Biochemist: The target is dynein light chain roadblock, with this sequence: MAEVEETLKRLQSQKGVQGIIVVNTEGIPIKSTMDNPTTTQYASLMHSFILKARSTVREIDPQNDLTFLRIRSKKNEIMVAPDKDYFLIVIQNPTE

The starting design is an 86-residue minibinder: SDDDLDGYLVVFALVLKEKDADGNTLTFLMLVLYNPKTTKYVIDIILIAENDPNVVVDPSLTLIYDDDGNIIGYILSVFIYYDDDQ

Predicted starting complex, target first:
């Protein structure tokens, strides 16, 4: 938790960050800067992507694991990074 | 601008279809990116279409190797069209 808090503070200082969500390995939100309905929707969808992404990487290279994933749309960009027992989800302005 | 993904190669591509809370179909293209210098993997997921269950996304990926068998490049082609027969 302490390492997650320091990472959260560092990312929150970045320009263009709309929200930050921390989920456990089961996809359950632990911390969020967003309202509860929004948090639940992002956490559920990101958990589905995380599971698929990790499975795909392990099929290609069983000795490696996912570093992070990024979801891009015209409305926003979502970064998901694993950190030990948690996943950090950052919703931010598009970088295009 | 993808400066934090400099040196990454696309090594796999697939299409994902998901439903939003209202039951609308979201169509995504998922790319597996690999940096052969760092051996790190990144997943890049792009929302292609909302509220369009008939959209078809058809990626084709070719990998380029050097003489030692290392991945040094890729060619990705993505066809997007609508299939009203379904």
């Amino acid at each position: 938790m302490a390492e997650v808090e320091e990472t959260l503070k560092r990312l929150q200082s970045q320009k263009g960050v709309q929200g930050i969500i921390v989920v456990n390995t089961e996809g359950i939100p632990i911390k969020s800067t967003m309202d509860n309905p929004t948090t639940t929707q992002y956490a559920s969808l990101m958990h589905s992507f995380i599971l698929k992404a990790r499975s795909t990487v392990r099929e290609i290279d069983p000795q490696n694991d996912l570093t992070f994933l990024r979801i891009r749309s015209k409305k926003n960009e979502i970064m998901v990074a694993p950190d030990k027992d948690y996943f950090l989800i950052v919703i931010q302005n598009p970088t295009e | 601008s993808d400066d934090d993904l400099d040196g990454y190669l696309v090594v796999f591509a697939l299409v994902l279809k998901e439903k939003d809370a209202d039951g609308n179909t979201l169509t995504f293209l998922m790319l597996v990116l690999y940096n052969p210098k760092t051996t790190k993997y990144v997943i890049d997921i792009i929302l292609i279409a909302e509220n369009d269950p008939n959209v078809v996304v058809d990626p084709s990926l070719t990998l380029i190797y050097d003489d030692d068998g290392n991945i040094i490049g890729y060619i990705l082609s993505v066809f997007i069209y609508y299939d009203d027969d379904q």

Where do the two meet?

Structural biologist: The binder's third strand pairs with the target's backbone from Thr67 to Arg72. Alongside, the binder's sheet covers a target helix bearing Phe49, Lys52, Ala53, Thr56, Val57 and Ile60. All the structures and outcomes here are computed predictions, and none has been checked by experiment.

Biochemist: Take each candidate as a change to the binder, compared with the best design so far. Is binding lost with D3Y?

Structural biologist: Yes, predicted binding declines sharply. The binder's Asp3 lies in a loop with no lasting hold on the target, and with tyrosine there the complex cannot be modelled reliably. The contacts don't explain the drop. The starting design stays.

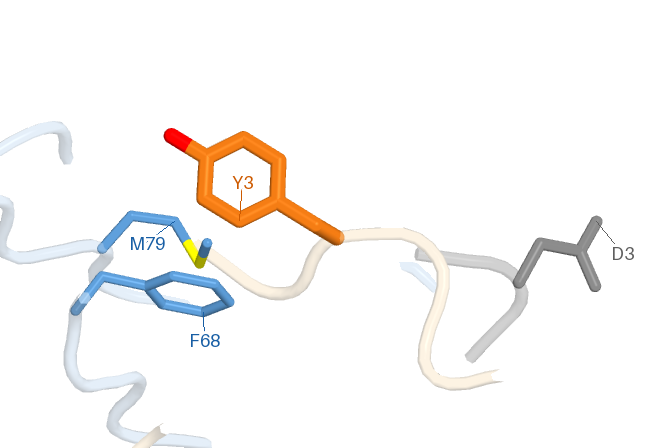
D3Y overlaid on the earlier pose, with the old side chain gray, the new one orange, and target residues Phe68 and Met79 blue. Only one of the repeated predictions is pictured each time, with dashes for its possible hydrogen bonds; the description keeps to bonds found in a majority of the models.

Biochemist: If the design acquired T39D, which way would binding move?

Structural biologist: Downward, according to the prediction. Thr39, on the binder's third strand, only grazes the target's Asn64, and the aspartate version has no dependable bound arrangement. Aspartate generally suits strands less well than threonine, which may contribute. Thr39 is kept.

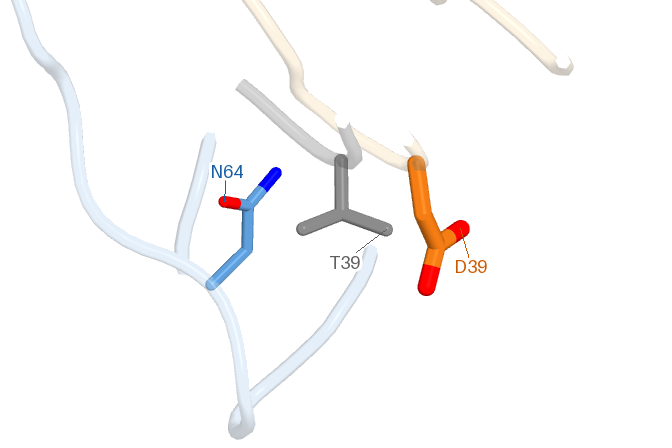
T39D beside the target's Asn64.

Biochemist: Characterise the effect of I43V on binding.

Structural biologist: Very favourable: predicted binding improves greatly. Ile43, in the middle of the binder's third strand, rests against the target's Ala53, Val57, Leu66 and Leu69. Valine, one carbon smaller, gives up Val57 but retains the others, along with backbone hydrogen bonds to the target's Phe68 and Arg70. A salt bridge from binder Asp2 to target Arg70 also disappears. Perhaps the space is tight and valine lets the strands settle together more comfortably. This becomes the best design so far.

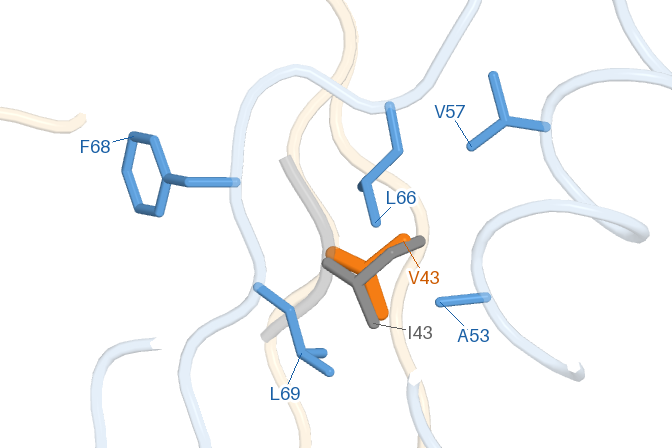
I43V among target residues Ala53, Val57, Leu66, Phe68 and Leu69.

Biochemist: Suppose L14V were introduced. What would happen?

Structural biologist: Probably very little, as modelled. Leu14, on the binder's first strand, just brushes the target's Lys52, and the shorter valine has no regular partner, so there seems little packing to lose. The binder's Asp2 and Leu5 pick up contacts with target Arg70, to no evident benefit. The change is not kept.

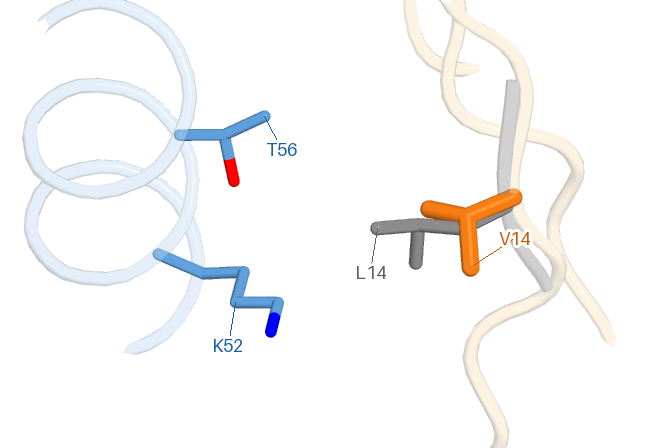
L14V near the target's Lys52 and Thr56.

Biochemist: Is binding lost with V42I?

Structural biologist: No, it's predicted to be preserved. Either side chain at this third-strand position leans on the target's Phe68, and both are hydrophobic, branched and at home in a strand. The salt bridge from binder Asp2 to target Arg70 returns without an overall gain, so Val42 stays.

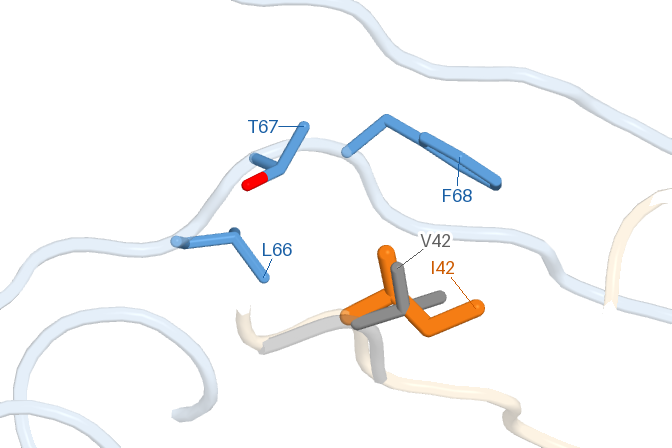
V42I with target residues Leu66, Thr67 and Phe68.

Biochemist: If the best design so far took on D44P, where would binding go?

Structural biologist: Steeply downward, by the prediction. The binder's Asp44 forms a salt bridge with the target's Arg70, while the proline candidate yields no trustworthy complex. Proline removes the charge, lacks a backbone amide hydrogen and restricts the chain's shape, so it may distort the pairing strand as well. Asp44 remains.

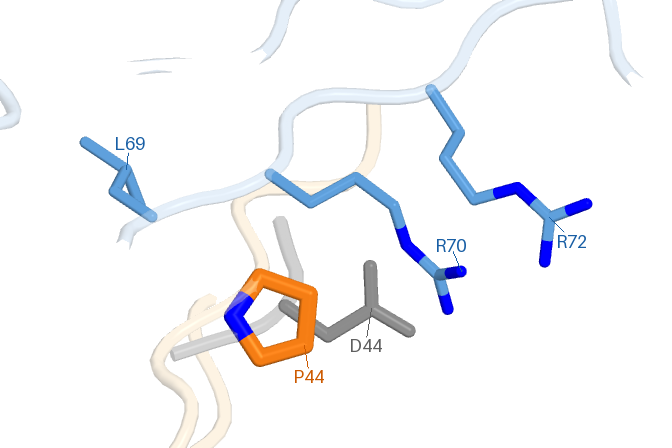
D44P overlaid on the earlier pose, with the target's Leu69, Arg70 and Arg72.

Biochemist: How would you characterise L14E?

Structural biologist: Favourable: computed binding improves. Where the binder's Leu14 only skimmed the target's Lys52, glutamate forms a salt bridge with it. A negative charge on a flexible side chain seems well suited to meeting that lysine on the helix. L14E is carried forward together with I43V.

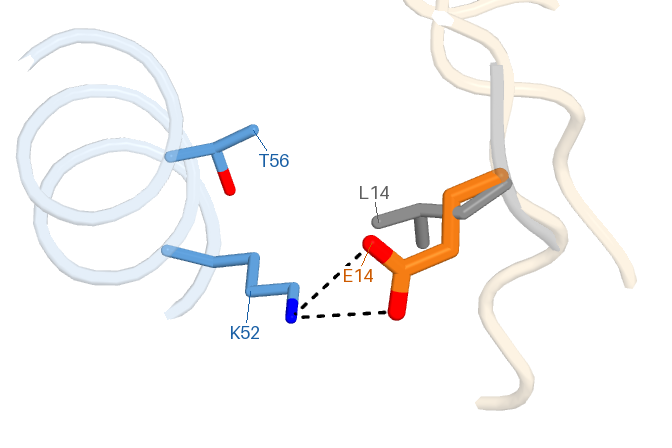
L14E next to the target's Lys52 and Thr56.

Biochemist: Suppose D3Y were introduced into this version. What then?

Structural biologist: Little change in binding is expected. The binder's Asp3 still has no stable partner, whereas tyrosine lies against the target's Phe68 and Met79. The added packing brings no net advantage and is not adopted. The same change was very damaging in the starting design's prediction, so its effect appears to depend on the rest of the binder.

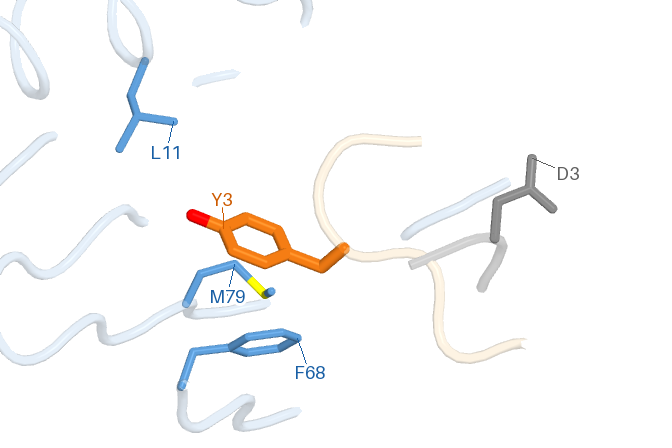
D3Y with the old binder overlaid on the new pose, near target residues Leu11, Phe68 and Met79.

Biochemist: Does Y82D cost any binding?

Structural biologist: No, modelled binding holds. Position 82 is on the binder's fifth strand, where neither tyrosine nor aspartate engages the target consistently. That probably explains why so different a side chain matters so little. Tyr82 is retained.

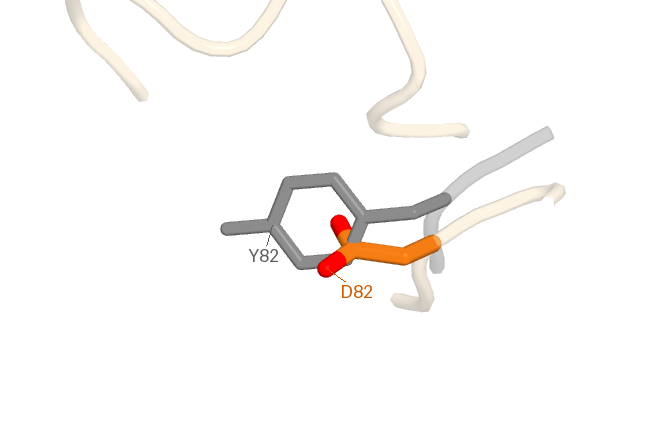
Y82D, with no target residue close enough to be drawn.

Biochemist: If the design acquired V42I now that it carries Glu14, which way would binding move?

Structural biologist: Probably nowhere; the prediction stays flat. Isoleucine again takes over valine's contact with the target's Phe68, and the extra carbon seems to add nothing useful. The binder keeps Val42.

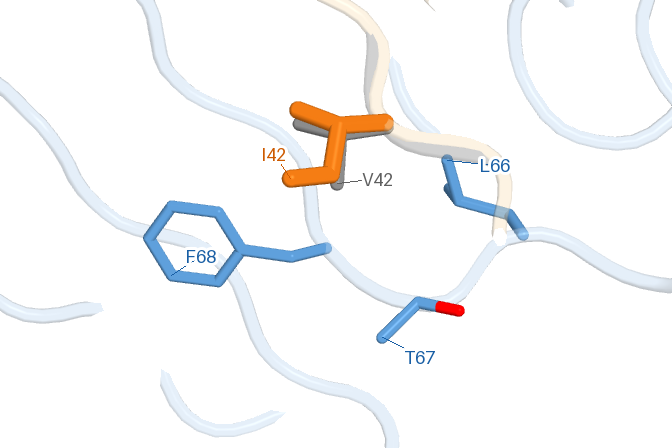
V42I in the Glu14 design, beside the target's Leu66, Thr67 and Phe68.

Biochemist: Characterise the effect of L26K.

Structural biologist: Neutral: predicted binding is essentially unaltered. Leu26, on the binder's second strand, makes no persistent contact with the target, and lysine finds no partner for its charge there either. Leucine stays.

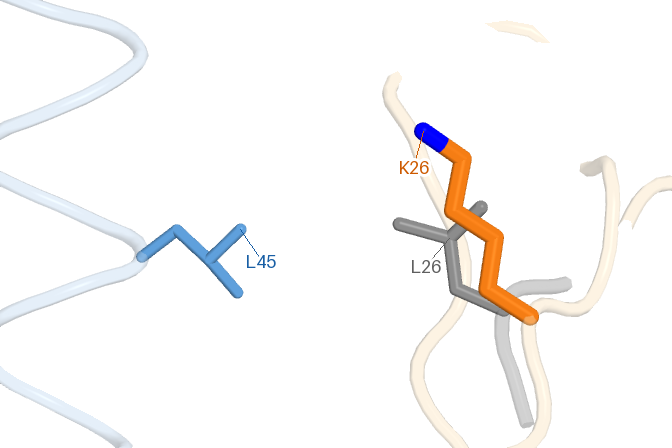
L26K with the target's Leu45.

Biochemist: What would happen if I46N were introduced?

Structural biologist: Binding is expected to stay about level. Ile46, on the binder's third strand, lies against the target's Arg72, and asparagine hydrogen-bonds to that residue instead. Arginine offers both a hydrocarbon stem and a polar tip, so one interaction plausibly substitutes for the other. The change is not carried forward.

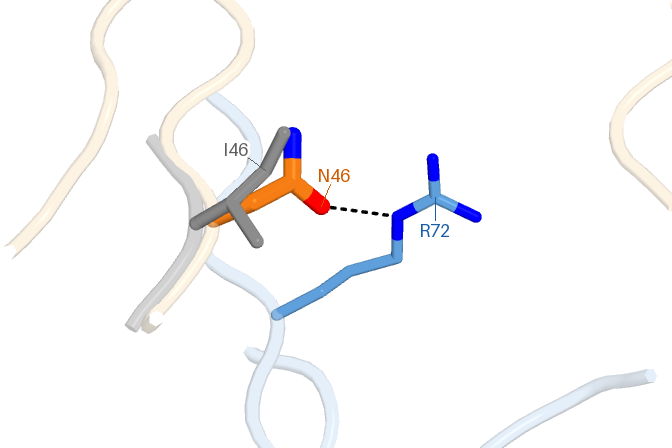
I46N beside the target's Arg72.

Biochemist: Is binding lost with L26F?

Structural biologist: No, it's preserved in the prediction. Like leucine and lysine at this second-strand position, phenylalanine establishes no lasting contact with the target, suggesting that the interface asks little of it. The binder's Leu26 remains.

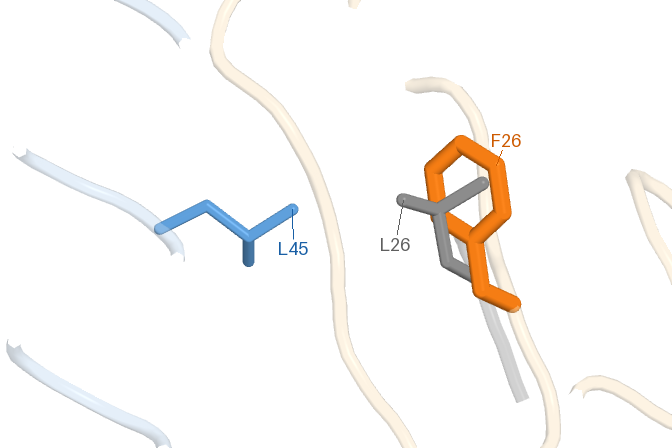
L26F with the target's Leu45.

Biochemist: Imagine the best design so far with Y41P. Which direction does binding take?

Structural biologist: Far downward, as computed. Tyr41, on the binder's third strand, nestles against the target's Val57, Ile60, Asp61 and Asn64 and hydrogen-bonds to Asp61. Proline retains Val57, Asn64 and the backbone hydrogen bonding to target Thr67, but loses Ile60 and Asp61. The reach of the aromatic ring and its hydroxyl therefore look important, though proline may also strain the strand. Tyr41 stays.

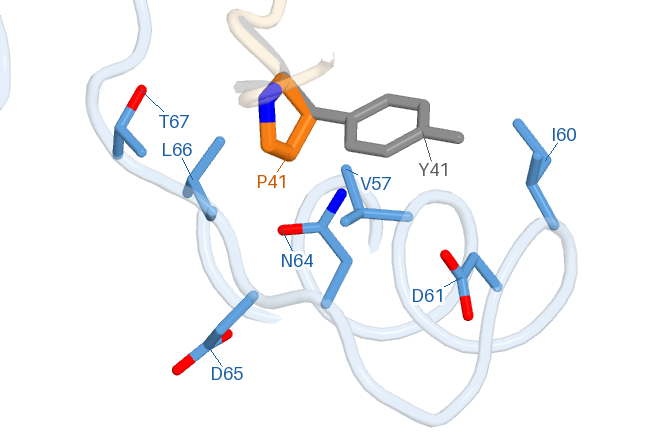
Y41P among target residues including Val57, Ile60, Asp61, Asn64 and Thr67.

Biochemist: How would you describe the effect of E14Y?

Structural biologist: Unfavourable: predicted binding suffers. Tyrosine rests on the target's Lys52 but cannot reproduce the salt bridge made by the binder's Glu14. With leucine and valine also falling short of glutamate, charge seems to count for more here than bulk. Glu14 is kept.

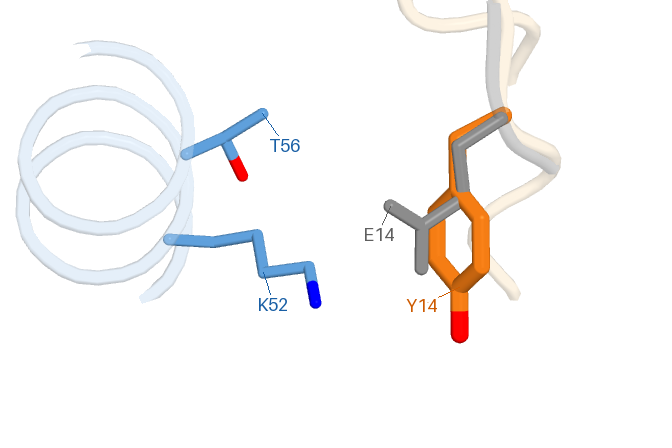
E14Y near the target's Lys52 and Thr56.

Biochemist: Suppose V43M were introduced. What would binding do?

Structural biologist: It is predicted to weaken a great deal. Methionine preserves valine's backbone hydrogen bonds and its contacts with the target's Ala53 and Leu69, but exchanges target Leu66 for Thr56. Meanwhile the binder's Met30 loses its own contact with Thr56. Both isoleucine and methionine fare much worse than valine, which suggests that larger side chains crowd this spot. Val43 remains.

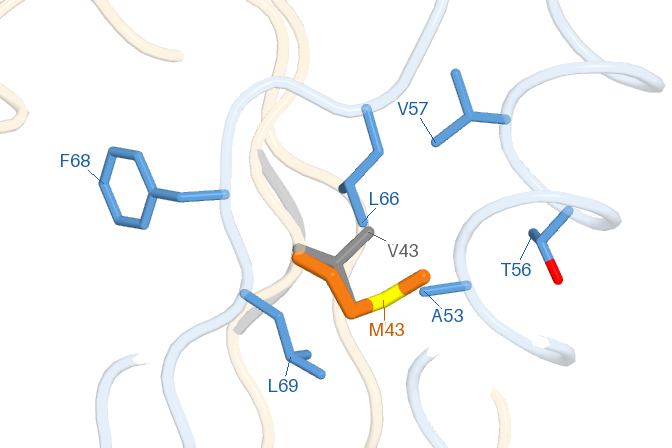
V43M among the target's Ala53, Thr56, Val57, Leu66, Phe68 and Leu69.

Biochemist: Is any binding lost with A21K?

Structural biologist: No, it's expected to hold steady. Ala21, in a binder loop, touches the target's Gln41, and lysine gives that up without settling on another partner. The small contact appears dispensable, but there is no gain, so alanine stays.

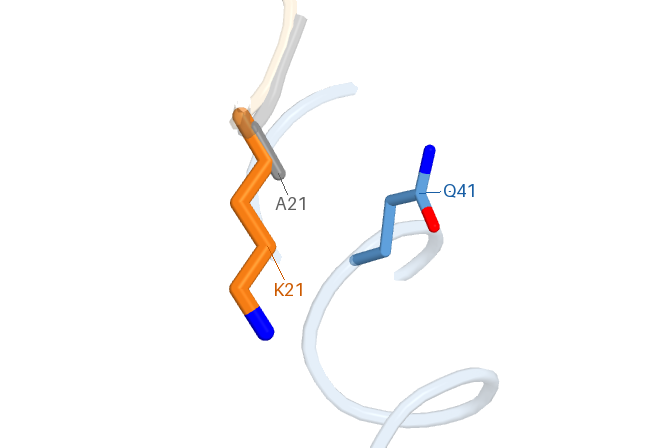
A21K near the target's Gln41.

Biochemist: If the design acquired I45S, which way would binding move?

Structural biologist: Sharply downward in the prediction. Ile45, on the binder's third strand, fits against the target's Phe49, Leu69 and Ile71. Serine maintains the backbone hydrogen bonds to target Arg70 and Arg72 and still touches Phe49 and Ile71, but no longer reaches Leu69. Nearby, binder Phe28 gains contact with Ile71 and binder Met30 with Phe49, while binder Glu18 loses Phe49. A small polar side chain probably fills this greasy patch poorly, despite those adjustments. Ile45 is retained.

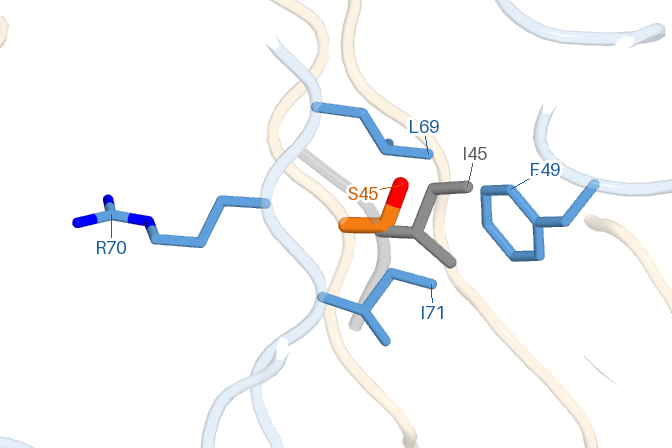
I45S with target residues Phe49, Leu69, Arg70 and Ile71.

Biochemist: Characterise the effect of D44A.

Structural biologist: Strongly unfavourable: modelled binding falls a long way. In the best design so far, Asp44 forms salt bridges with the target's Arg70 and Arg72, whereas alanine scarcely reaches Arg70. The binder's Ile46 also loses its contact with Arg72. Binder loop residues Asp2 and Asp4 pair with Arg72 and Arg70 respectively, but evidently don't compensate. Since alanine and proline both fare badly, a negative charge at this point on the strand seems important. Asp44 stays.

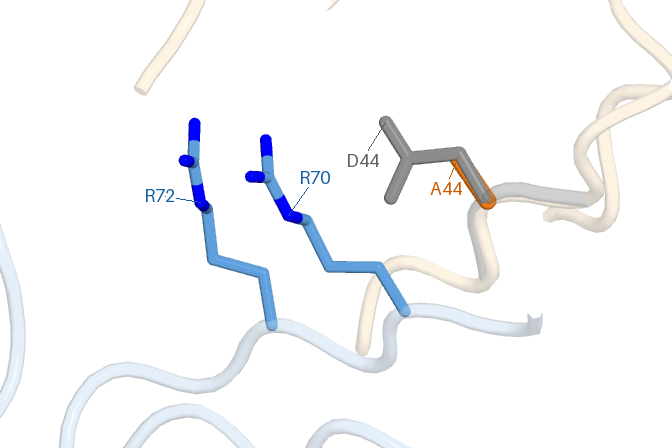
D44A beside the target's Arg70 and Arg72.

Biochemist: Which design comes out best overall?

Structural biologist: The one carrying I43V and L14E, which is predicted to bind far better than the start and has a confidently modelled interface. Its sequence is: SDDDLDGYLVVFAEVLKEKDADGNTLTFLMLVLYNPKTTKYVVDIILIAENDPNVVVDPSLTLIYDDDGNIIGYILSVFIYYDDDQ

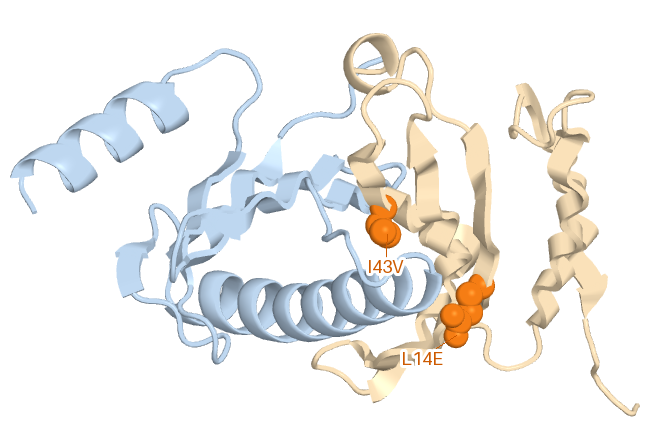
The whole final complex, with the target pale blue, the binder pale orange, and the side chains changed by L14E and I43V as orange spheres.

Biochemist: So what does this target want from a binder?

Structural biologist: The predictions favour a strand that pairs with the target's backbone through binder positions 41, 43, 45 and 47, with side chains sized to the adjoining surface. That means tyrosine at 41 to reach the target's Ile60 and Asp61, a compact valine at 43 against its Ala53, Leu66 and Leu69, and a larger hydrophobic isoleucine at 45 against its Phe49, Leu69 and Ile71. The binder's Phe12, Leu16, Phe28, Met30 and Val32 cover the target helix, though no candidate probes them.

They also favour acidic side chains facing the target's positive charges: Asp44 opposite Arg70 and Arg72, and Glu14 opposite Lys52. Binder positions 21, 26, 42, 46 and 82 tolerate the changes considered without benefiting, and tyrosine at 3 is neutral at best. The things to avoid, on these predictions, are proline in the pairing strand, aspartate at 39, extra bulk at 43, a small polar residue at 45, and loss of the negative charge at 14 or 44.